Shaping a nanobody against the chemotaxis protein CheW

A surface that mixes nonpolar and charged groups poses a chemical problem: a binder must cover the former while leaving the latter access to water or a polar partner. The site studied here, on CheW from Alphaproteobacteria, was such a surface, built from strands and loops. The binder was a nanobody, with three variable loops (CDR1, CDR2 and CDR3) on a framework. Every structure and outcome below was a computed prediction, and none came from an experiment.

Target sequence: MAELLLIVTLGGRRIAIDAAEVESVVEMEGLVPIPRGAPHIAGLTALRSRVLTVIDCHKSLGIAPPETECRDAIVVVRDGHPYALRVEAVEDVVEASADPAPLPARLAGGWRRAGRSMVEAEGRLLLLLDTASLIAGPDLAEAA

Starting nanobody: EVQLVESGGGLVQAGGSLRLSCVASGIDISDDANAWYRQPPGNERDWVATIYGDYINYADSVKGRFTVSRDNAKNTLYLQMNSLEPEDTATYYCWDFLENIWGQGTLVTVSS

Predicted structure:
Amino acid sequence: MAELLLIVTLGGRRIAIDAAEVESVVEMEGLVPIPRGAPHIAGLTALRSRVLTVIDCHKSLGIAPPETECRDAIVVVRDGHPYALRVEAVEDVVEASADPAPLPARLAGGWRRAGRSMVEAEGRLLLLLDTASLIAGPDLAEAA
Amino acid sequence: EVQLVESGGGLVQAGGSLRLSCVASGIDISDDANAWYRQPPGNERDWVATIYGDYINYADSVKGRFTVSRDNAKNTLYLQMNSLEPEDTATYYCWDFLENIWGQGTLVTVSS
């Protein structure tokens, strides 16, 4: 049983992403803002001949902005559309070493909304985030 | 106001035992995930043990010698360390998942 996890830093903590969801890891060069977009949609960026929608993961999770600018992003393709999910750091790809466990009952806010389960890799218990939920952002940002 | 305070470290001869405590204040550790880490002198911080409900796991180097446990009524995390070896010399830290905070550490020195 070998599920691969990409380990990234968000909100000053290590979290896991299902590596199967990740197309690539990139360093972002520039950003074109989108007027009147949802708060967690940071804008557009170009990578060679592709336009990617940039997701501000801190705003998607409802957490404080990072102390240092985020230049790393993970590229996720969802429903044929490429997204760049900005993160504080990208560390490594590791194998999950145990079956997933439930989220803590008191996990709150965007972490609970985007959290899928607790997973273990290299002896560390980590929060596995759902990239679809990061892309979608908080429910309170829609249609209101 | 949220803090973790480790205690119980000290000097012990190889083969001996120590019990470390980590008292949490400002948070409730029940239904949380907690862990012990250690940092040997001049080295990186290494994972030692994790407890989360019925889930308990240990680093290979300490399996069978160390036992992590939790007393929710006292809001305290424990690490029972038996059959200590000089390689166990380190500063031991407790960690809380929900708050993502560390204690200040407690030094364990194992003499040969």
């Amino acid at each position: 049983m070998a599920e691969l996890l990409l380990i990234v830093t968000l909100g000053g903590r290590r979290i896991a992403i299902d590596a199967a969801e990740v197309e690539s890891v990139v360093e972002m060069e520039g950003l074109v803002p989108i007027p009147r977009g949802a708060p967690h949609i940071a804008g557009l960026t170009a990578l060679r001949s592709r336009v990617l929608t940039v997701i501000d993961c801190h705003k998607s999770l409802g957490i404080a902005p990072p102390e240092t600018e985020c230049r790393d992003a993970i590229v996720v393709v969802r429903d044929g559309h490429p997204y760049a999910l900005r993160v504080e750091a990208v560390e490594d790809v590791v194998e999950a070493s145990a079956d997933p466990a439930p989220l803590p009952a008191r996990l709150a806010g965007g972490w609970r909304r985007a959290g899928r389960s607790m997973v273990e890799a290299e002896g560390r218990l980590l929060l596995l985030l759902d990239t679809a939920s990061l892309i979608a952002g908080p429910d309170l940002a829609e249609a209101a | 106001e949220v803090q973790l305070v480790e205690s119980g470290g000290g000097l012990v001869q190889a083969g001996g035992s120590l019990r470390l405590s980590c008292v949490a204040s400002g948070i409730d550790i029940s239904d949380d995930a907690n862990a012990w880490y250690r940092q040997p002198p001049g080295n990186e911080r290494d994972w030692v043990a994790t407890i989360y409900g019925d889930y308990i796991n240990y680093a290979d180097s300490v399996k069978g010698r160390f036992t992590v446990s939790r007393d929710n009524a006292k809001n305290t995390l424990y690490l029972q360390m038996n059959s200590l070896e000089p390689e166990d010399t380190a500063t031991y830290y407790c960690w809380d998942f929900l708050e993502n905070i560390w204690g200040q550490g407690t030094l364990v020195t194992v003499s040969s």

Residues were numbered sequentially along each chain, without an antibody numbering scheme. Each mutant was made from, and compared with, the best design so far, called the template.

The first mutant carried N57L in CDR2, where the binder's asparagine had formed a hydrogen bond with target E120. With this mutation, the binder was predicted to hold the target less firmly, and the template was kept. The mutant could not be placed reliably on the target. Leucine resembles asparagine in size but cannot donate a hydrogen bond, so it probably left the carboxylate short of a partner.

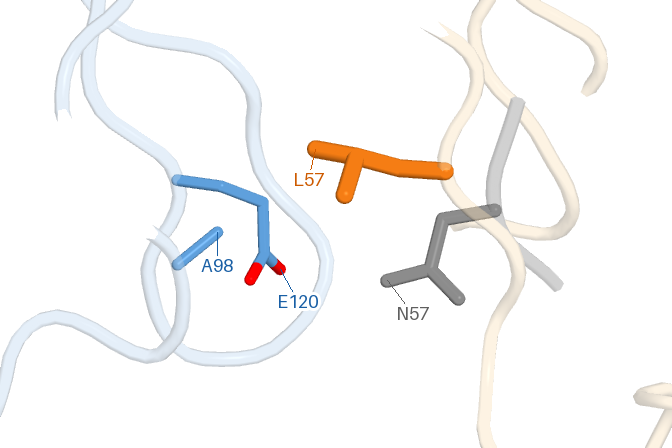
N57L beside target A98 and E120, with the old side chain gray, the new one orange and the target's residues blue. Here and below, any dashes link polar atoms that lie close in one sampled model; a bond that most other predictions lack is treated as absent in the text.

A double mutant combined T50N and N57R in CDR2. Binder T50 had rested against target L125, and N57 had bonded to target E120. The predicted effect was a much tighter hold, and this mutant became the template. N50 still touched L125 and added a hydrogen bond to the backbone of target G123. R57 formed a salt bridge with E120, lay against target A98 and bonded to the backbone of target S97, although binder Y52 lost contact with L125. A long cation plausibly suited the acidic E120, but the shares of the two mutations could not be separated.

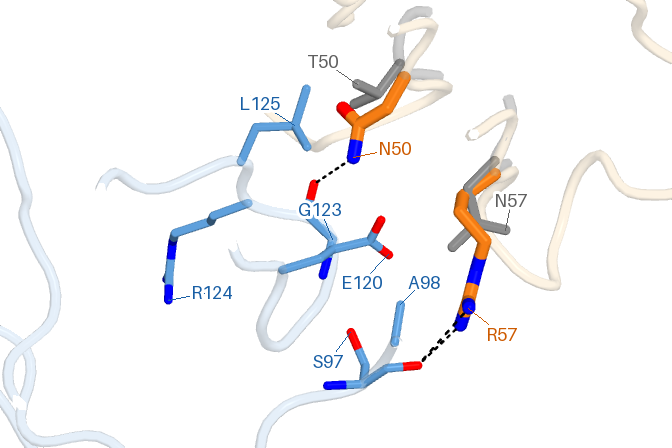
T50N and N57R with target S97, A98, E120, G123 and L125.

R57Y then replaced that arginine, which had engaged target S97, A98 and E120, while E99S changed a CDR3 residue with no lasting target contact. Predicted binding fell sharply, and the template stood. No dependable arrangement of the complex emerged. Tyrosine can donate a hydrogen bond but has no positive charge, so loss of the salt bridge was a likely cause, though E99S may have contributed.

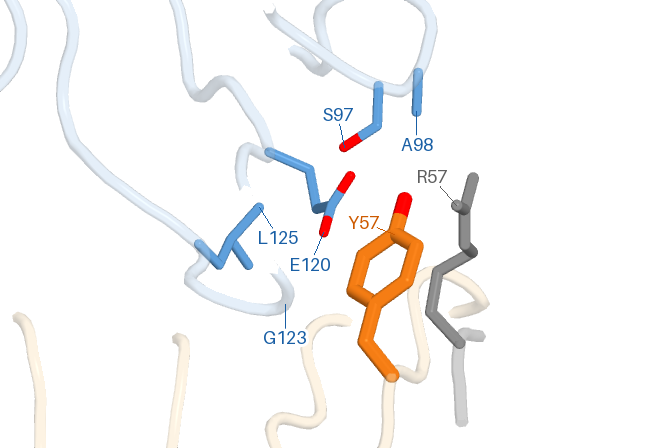
R57Y with target S97, A98 and E120.

In CDR1, D32N and N34K altered binder residues that had only grazed target R106 and L125, respectively. The binder was expected to hold the target much less firmly, and both mutations were dropped. N32 made no persistent contact, and K34 still only brushed L125. Hydrogen bonds were lost between the binder's D28 backbone and target R106, and between binder R57 and target S97. Removing an acid and adding a base may have made the loop less hospitable to R106.

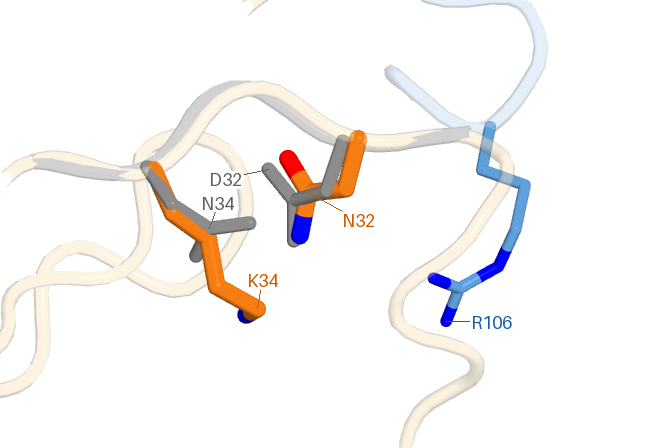
D32N and N34K with target R106.

The next mutant paired N50L with F97Q. Binder N50 had contacted target G123 and L125. F97, in CDR3, had lain against target R13, P104, M118 and L127, with its backbone hydrogen-bonded to R13. The computed hold became far looser, leaving the template unchanged. The binder's position was uncertain. The pair put a nonpolar group where an amide had bonded and an amide into a largely nonpolar patch, and either mismatch could have been responsible.

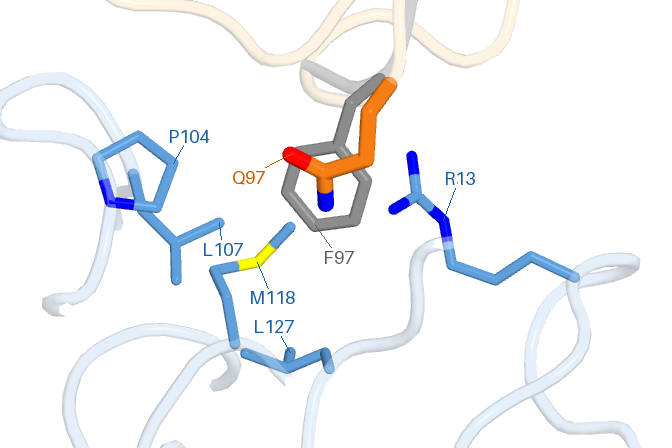
F97Q, laid onto the template's pose, with target R13, P104, M118 and L127.

N50R and Y55F both lay in CDR2, where binder N50 had met target G123 and L125, and Y55 had covered target A101. Predicted binding declined, and the pair was set aside. R50 kept the asparagine's contacts and formed a salt bridge with target E120, while F55 scarcely reached A101. Binder Y52 regained target L125, but R57 lost its bond to target S97 and F97 drew away from target L127. A second arginine at E120 may have crowded the first, though the loss of the tyrosine hydroxyl could also have mattered.

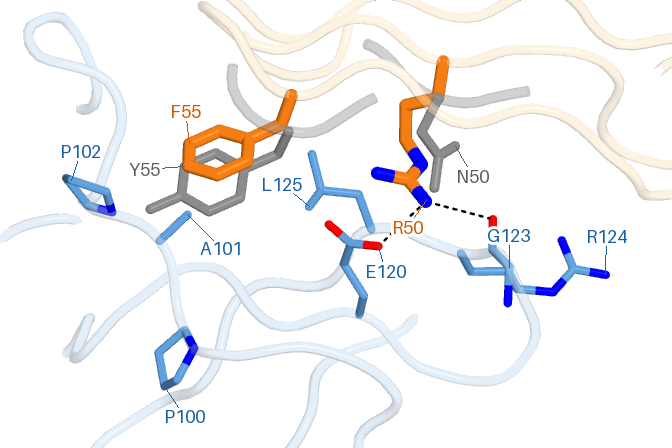
N50R and Y55F with target A101, E120, G123 and L125.

I27Q changed a CDR1 residue with no regular target contact, and F97E replaced the binder's ring against target R13, P104, M118 and L127. In the prediction, this mutant held the target less firmly, so the template remained. Q27 bonded to target R106. E97 formed a salt bridge with R13 and still touched M118, but left P104 and L127. Binder D32 and E99 gained salt bridges with R106, A33 met target L125, and N100 left R13. The new charge pairs apparently did not repay the lost nonpolar burial, perhaps because water competes well for exposed charges.

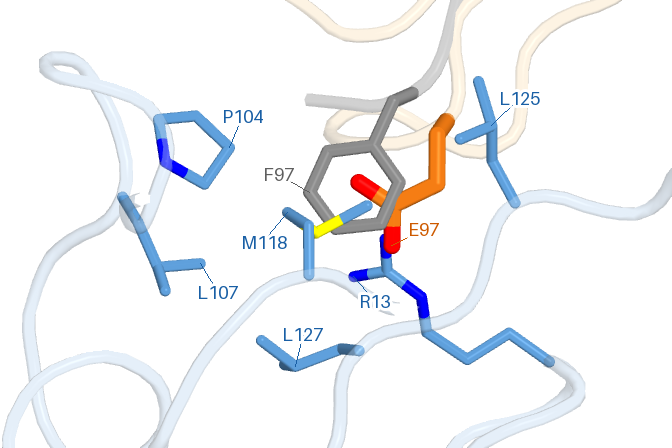
F97E with target R13, P104, M118 and L127.

Another mutant carried N50I and F97L, replacing the binder's amide beside target G123 and L125 and its ring beside target R13, P104, M118 and L127. The modelled hold was far looser, and neither mutation was kept. No trustworthy complex was obtained. Leucine preserved nonpolar character but may have filled the space poorly, while isoleucine could not reproduce the hydrogen bond to G123.

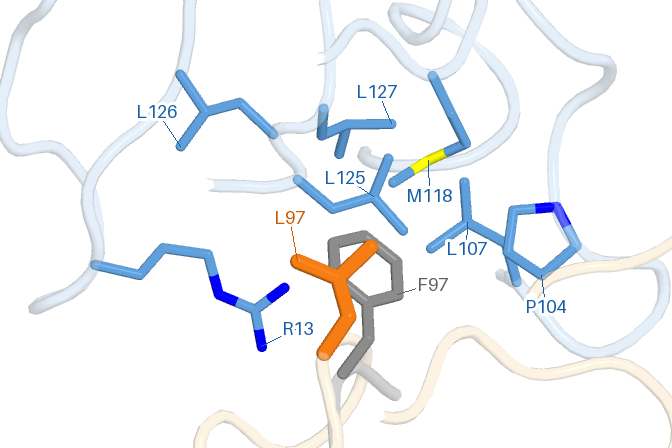
F97L with target R13, P104, M118 and L127.

L98D was tested alone. This CDR3 leucine had nestled against target P104, R106 and L107. Predicted binding dropped steeply, and the template was retained. The mutant found no well-defined position on the target. An acid near R106 might have seemed attractive, but the leucine had also covered proline and leucine, where a short, strongly hydrated carboxylate was probably a poor substitute.

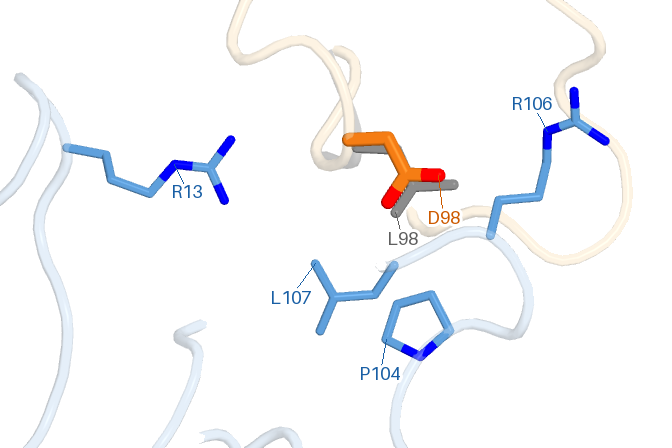
L98D with target P104, R106 and L107.

S30P and D31G altered neighbors in CDR1. In the template, binder S30 had no stable contact, and D31 only skimmed target P104 and R106. With these mutations, the binder was predicted to hold the target more firmly, and the mutant became the template. P30 lightly touched R106, while the backbone of G31 hydrogen-bonded to the backbones of target A105 and R106. Proline restricts a chain and glycine permits unusual angles, so together they may have shaped the loop for this pairing.

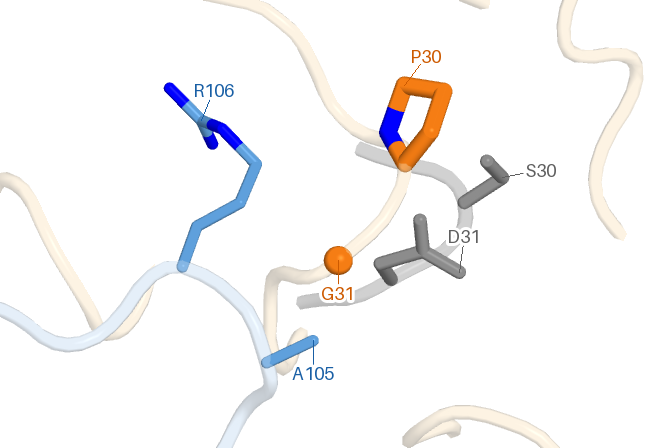
S30P and D31G with target A105 and R106.

G31W and N50F introduced two aromatic rings. Binder G31 had paired with the backbone of target A105 and R106, and N50 by now bonded to target E120 while touching L125. The expected result was a much looser hold, and the template was unchanged. W31 made no lasting contact, and binder D32 instead met target P104 and bonded to the A105 and R106 backbone. F50 spread over target E120, G123, R124 and L125 without a hydrogen bond. Binder D28 and W47 lost their bonds to R106 and G123, respectively. The added bulk probably displaced polar contacts that extra packing could not replace.

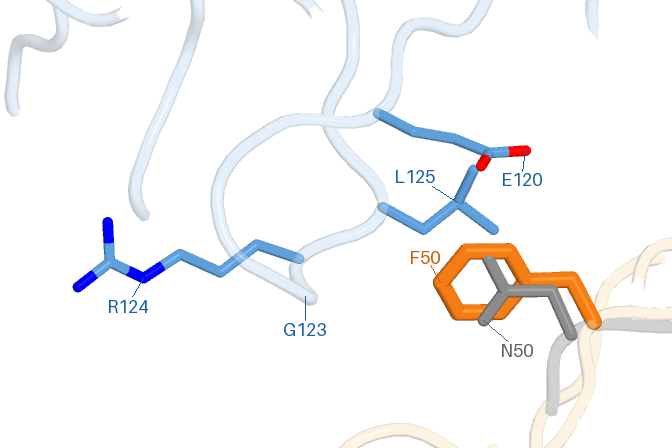
N50F with target E120, G123, R124 and L125.

N50G and R57S shortened two binder side chains that had bonded to target E120 and had also touched target L125 and A98, respectively. Computed binding went sharply downward, and the mutant was discarded. Its placement was unreliable. Glycine has no side chain and serine is short and neutral, so E120 was presumably left without either partner.

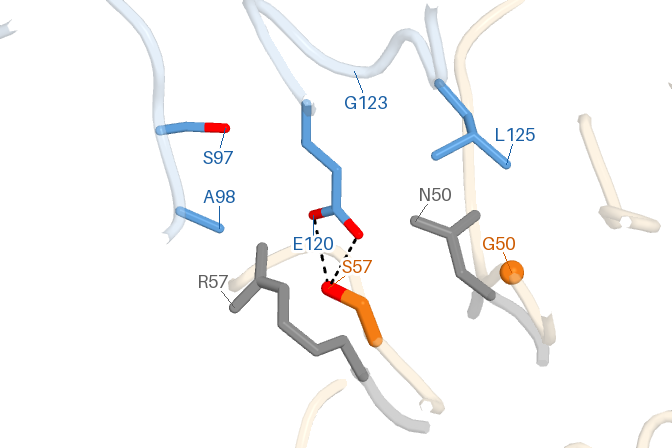
N50G and R57S with target A98, E120 and L125.

N50L was then combined with N100L. Binder N50 had contacted target E120 and L125, and N100, in CDR3, had leaned on target R13. This binder was predicted to hold the target far less firmly, and the template stayed. No convincing complex was found. Each mutation put hydrocarbon beside a charged target group. Both mutants containing N50L had fared badly, which cast suspicion on it without isolating its effect.

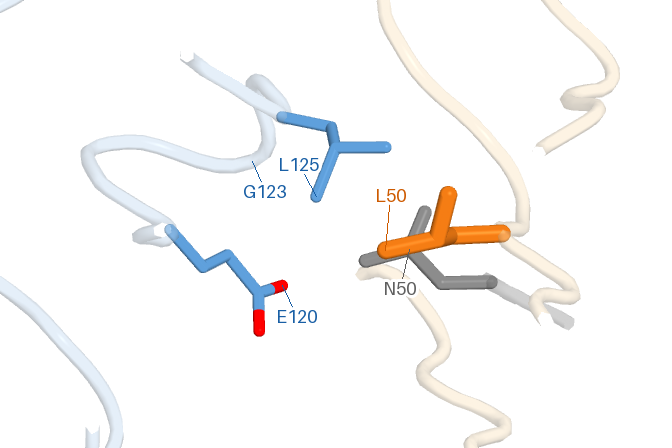
N50L with target E120, G123 and L125.

Y52I changed a single CDR2 residue. The binder's tyrosine had lain along target A101, P102, L103, P104 and M118, bonding to the backbone of P102 and L103. The predicted hold was tighter, and this mutant became the template. I52 gave up those hydrogen bonds but fitted against target P102, P104, M118 and L125. Binder A33 came to rest on P104, while W47 lost its bond to target G123. The compact, branched side chain probably fitted this nonpolar patch better and let neighboring residues settle closer.

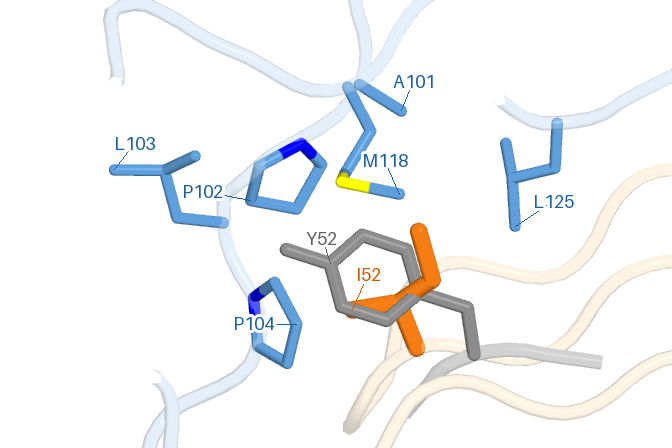
Y52I with target A101, P102, L103, P104, M118 and L125.

G31K and F97V replaced the binder's glycine paired with target A105 and R106 and its ring against target R13, P104, M118 and L127. Predicted binding weakened greatly, and both were rejected. K31 kept the backbone pairing and added packing, but V97 touched only target L125. Binder D32 and D96 gained contacts with R106, and the L98 backbone bonded to R13. Meanwhile, the backbones of binder D28 and P30 released R106, and W95 left L125. Valine was probably too small to span the patch, and lysine may also have disturbed CDR1.

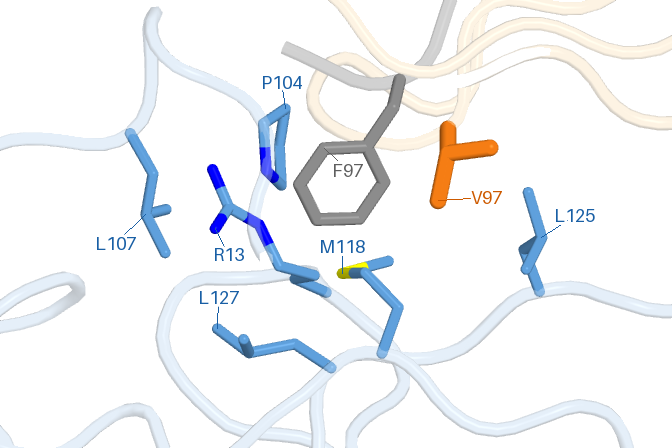
F97V with target R13, P104, M118, L125 and L127.

G31Y and L98Y placed tyrosines where binder G31 had paired with target A105 and R106, and where L98 had covered target R106 and L107. The binder was expected to hold the target much less firmly, so the template was kept. Y31 preserved the backbone pairing and touched A105, while Y98 kept the leucine's contacts and bonded to target R13 through its backbone. Binder E99 gained a salt bridge with R106, but P30 lost its bond there and N100 left R13. These modest shifts did not explain so large a decline.

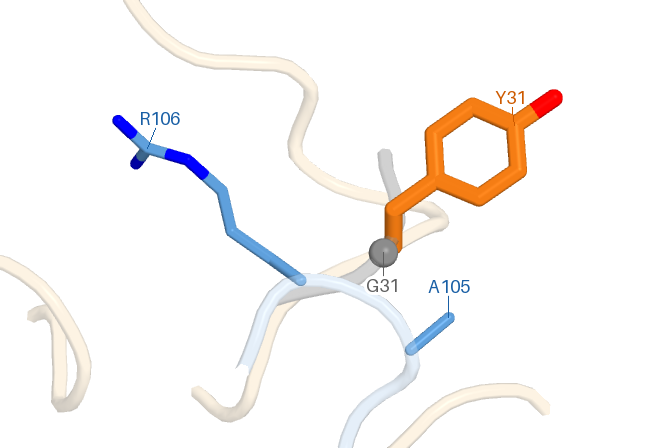
G31Y with target A105 and R106.

D32M replaced a CDR1 aspartate that, in this template, formed a salt bridge with target R106. The computed hold was far looser, and the mutation was not kept. M32 merely lay against R106. Binder D28 traded its backbone hydrogen bond for a salt bridge with that arginine, and F97 lost contact with target P104. As with the earlier mutant containing D32N, the result suggested that a negative charge at this position helped to organize the contacts around R106.

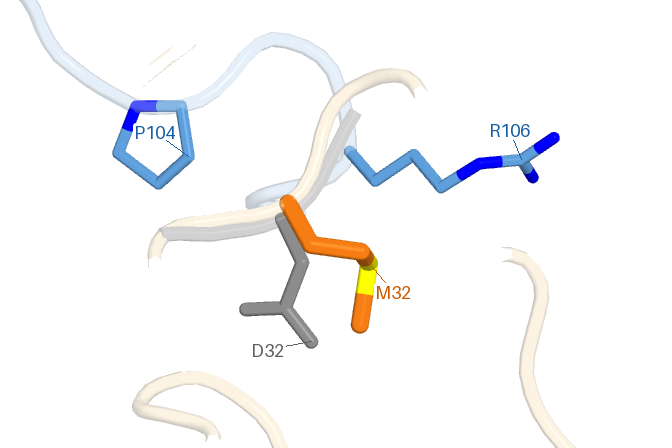
D32M with target P104 and R106.

The best design overall was the Y52I mutant, which also carried T50N, N57R, S30P and D31G. Its interface was modelled with confidence, and it was predicted to bind far better than the starting nanobody.

Final nanobody: EVQLVESGGGLVQAGGSLRLSCVASGIDIPGDANAWYRQPPGNERDWVANIIGDYIRYADSVKGRFTVSRDNAKNTLYLQMNSLEPEDTATYYCWDFLENIWGQGTLVTVSS

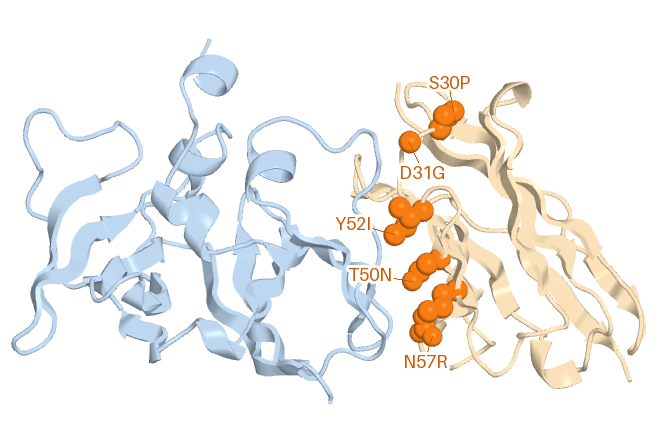
The whole final complex, with the target pale blue, the binder pale orange and the side chains that differ from the start as orange spheres.

The predictions favored a nonpolar center with well-placed polar partners around it. Target P102, P104, M118, L125 and L127 were best covered by a compact isoleucine at binder position 52 and an aromatic phenylalanine at 97, with leucine at 98 against target R106 and L107. Target E120 was best served by a small amide at binder position 50 and arginine at 57. Target A105 and R106 favored backbone pairing with a CDR1 carrying proline at 30 and glycine at 31, supported by aspartate at 32.

The predictions disfavored stripping E120 of its polar partners, putting bulk at binder position 31, neutralizing 32, shrinking 97, or placing acids at 97 or 98. The evidence for positions 31, 50 and 97 came only from double mutants and was correspondingly less certain. Added salt bridges were no guarantee of stronger predicted binding, particularly when they came at the expense of nonpolar packing or backbone hydrogen bonds.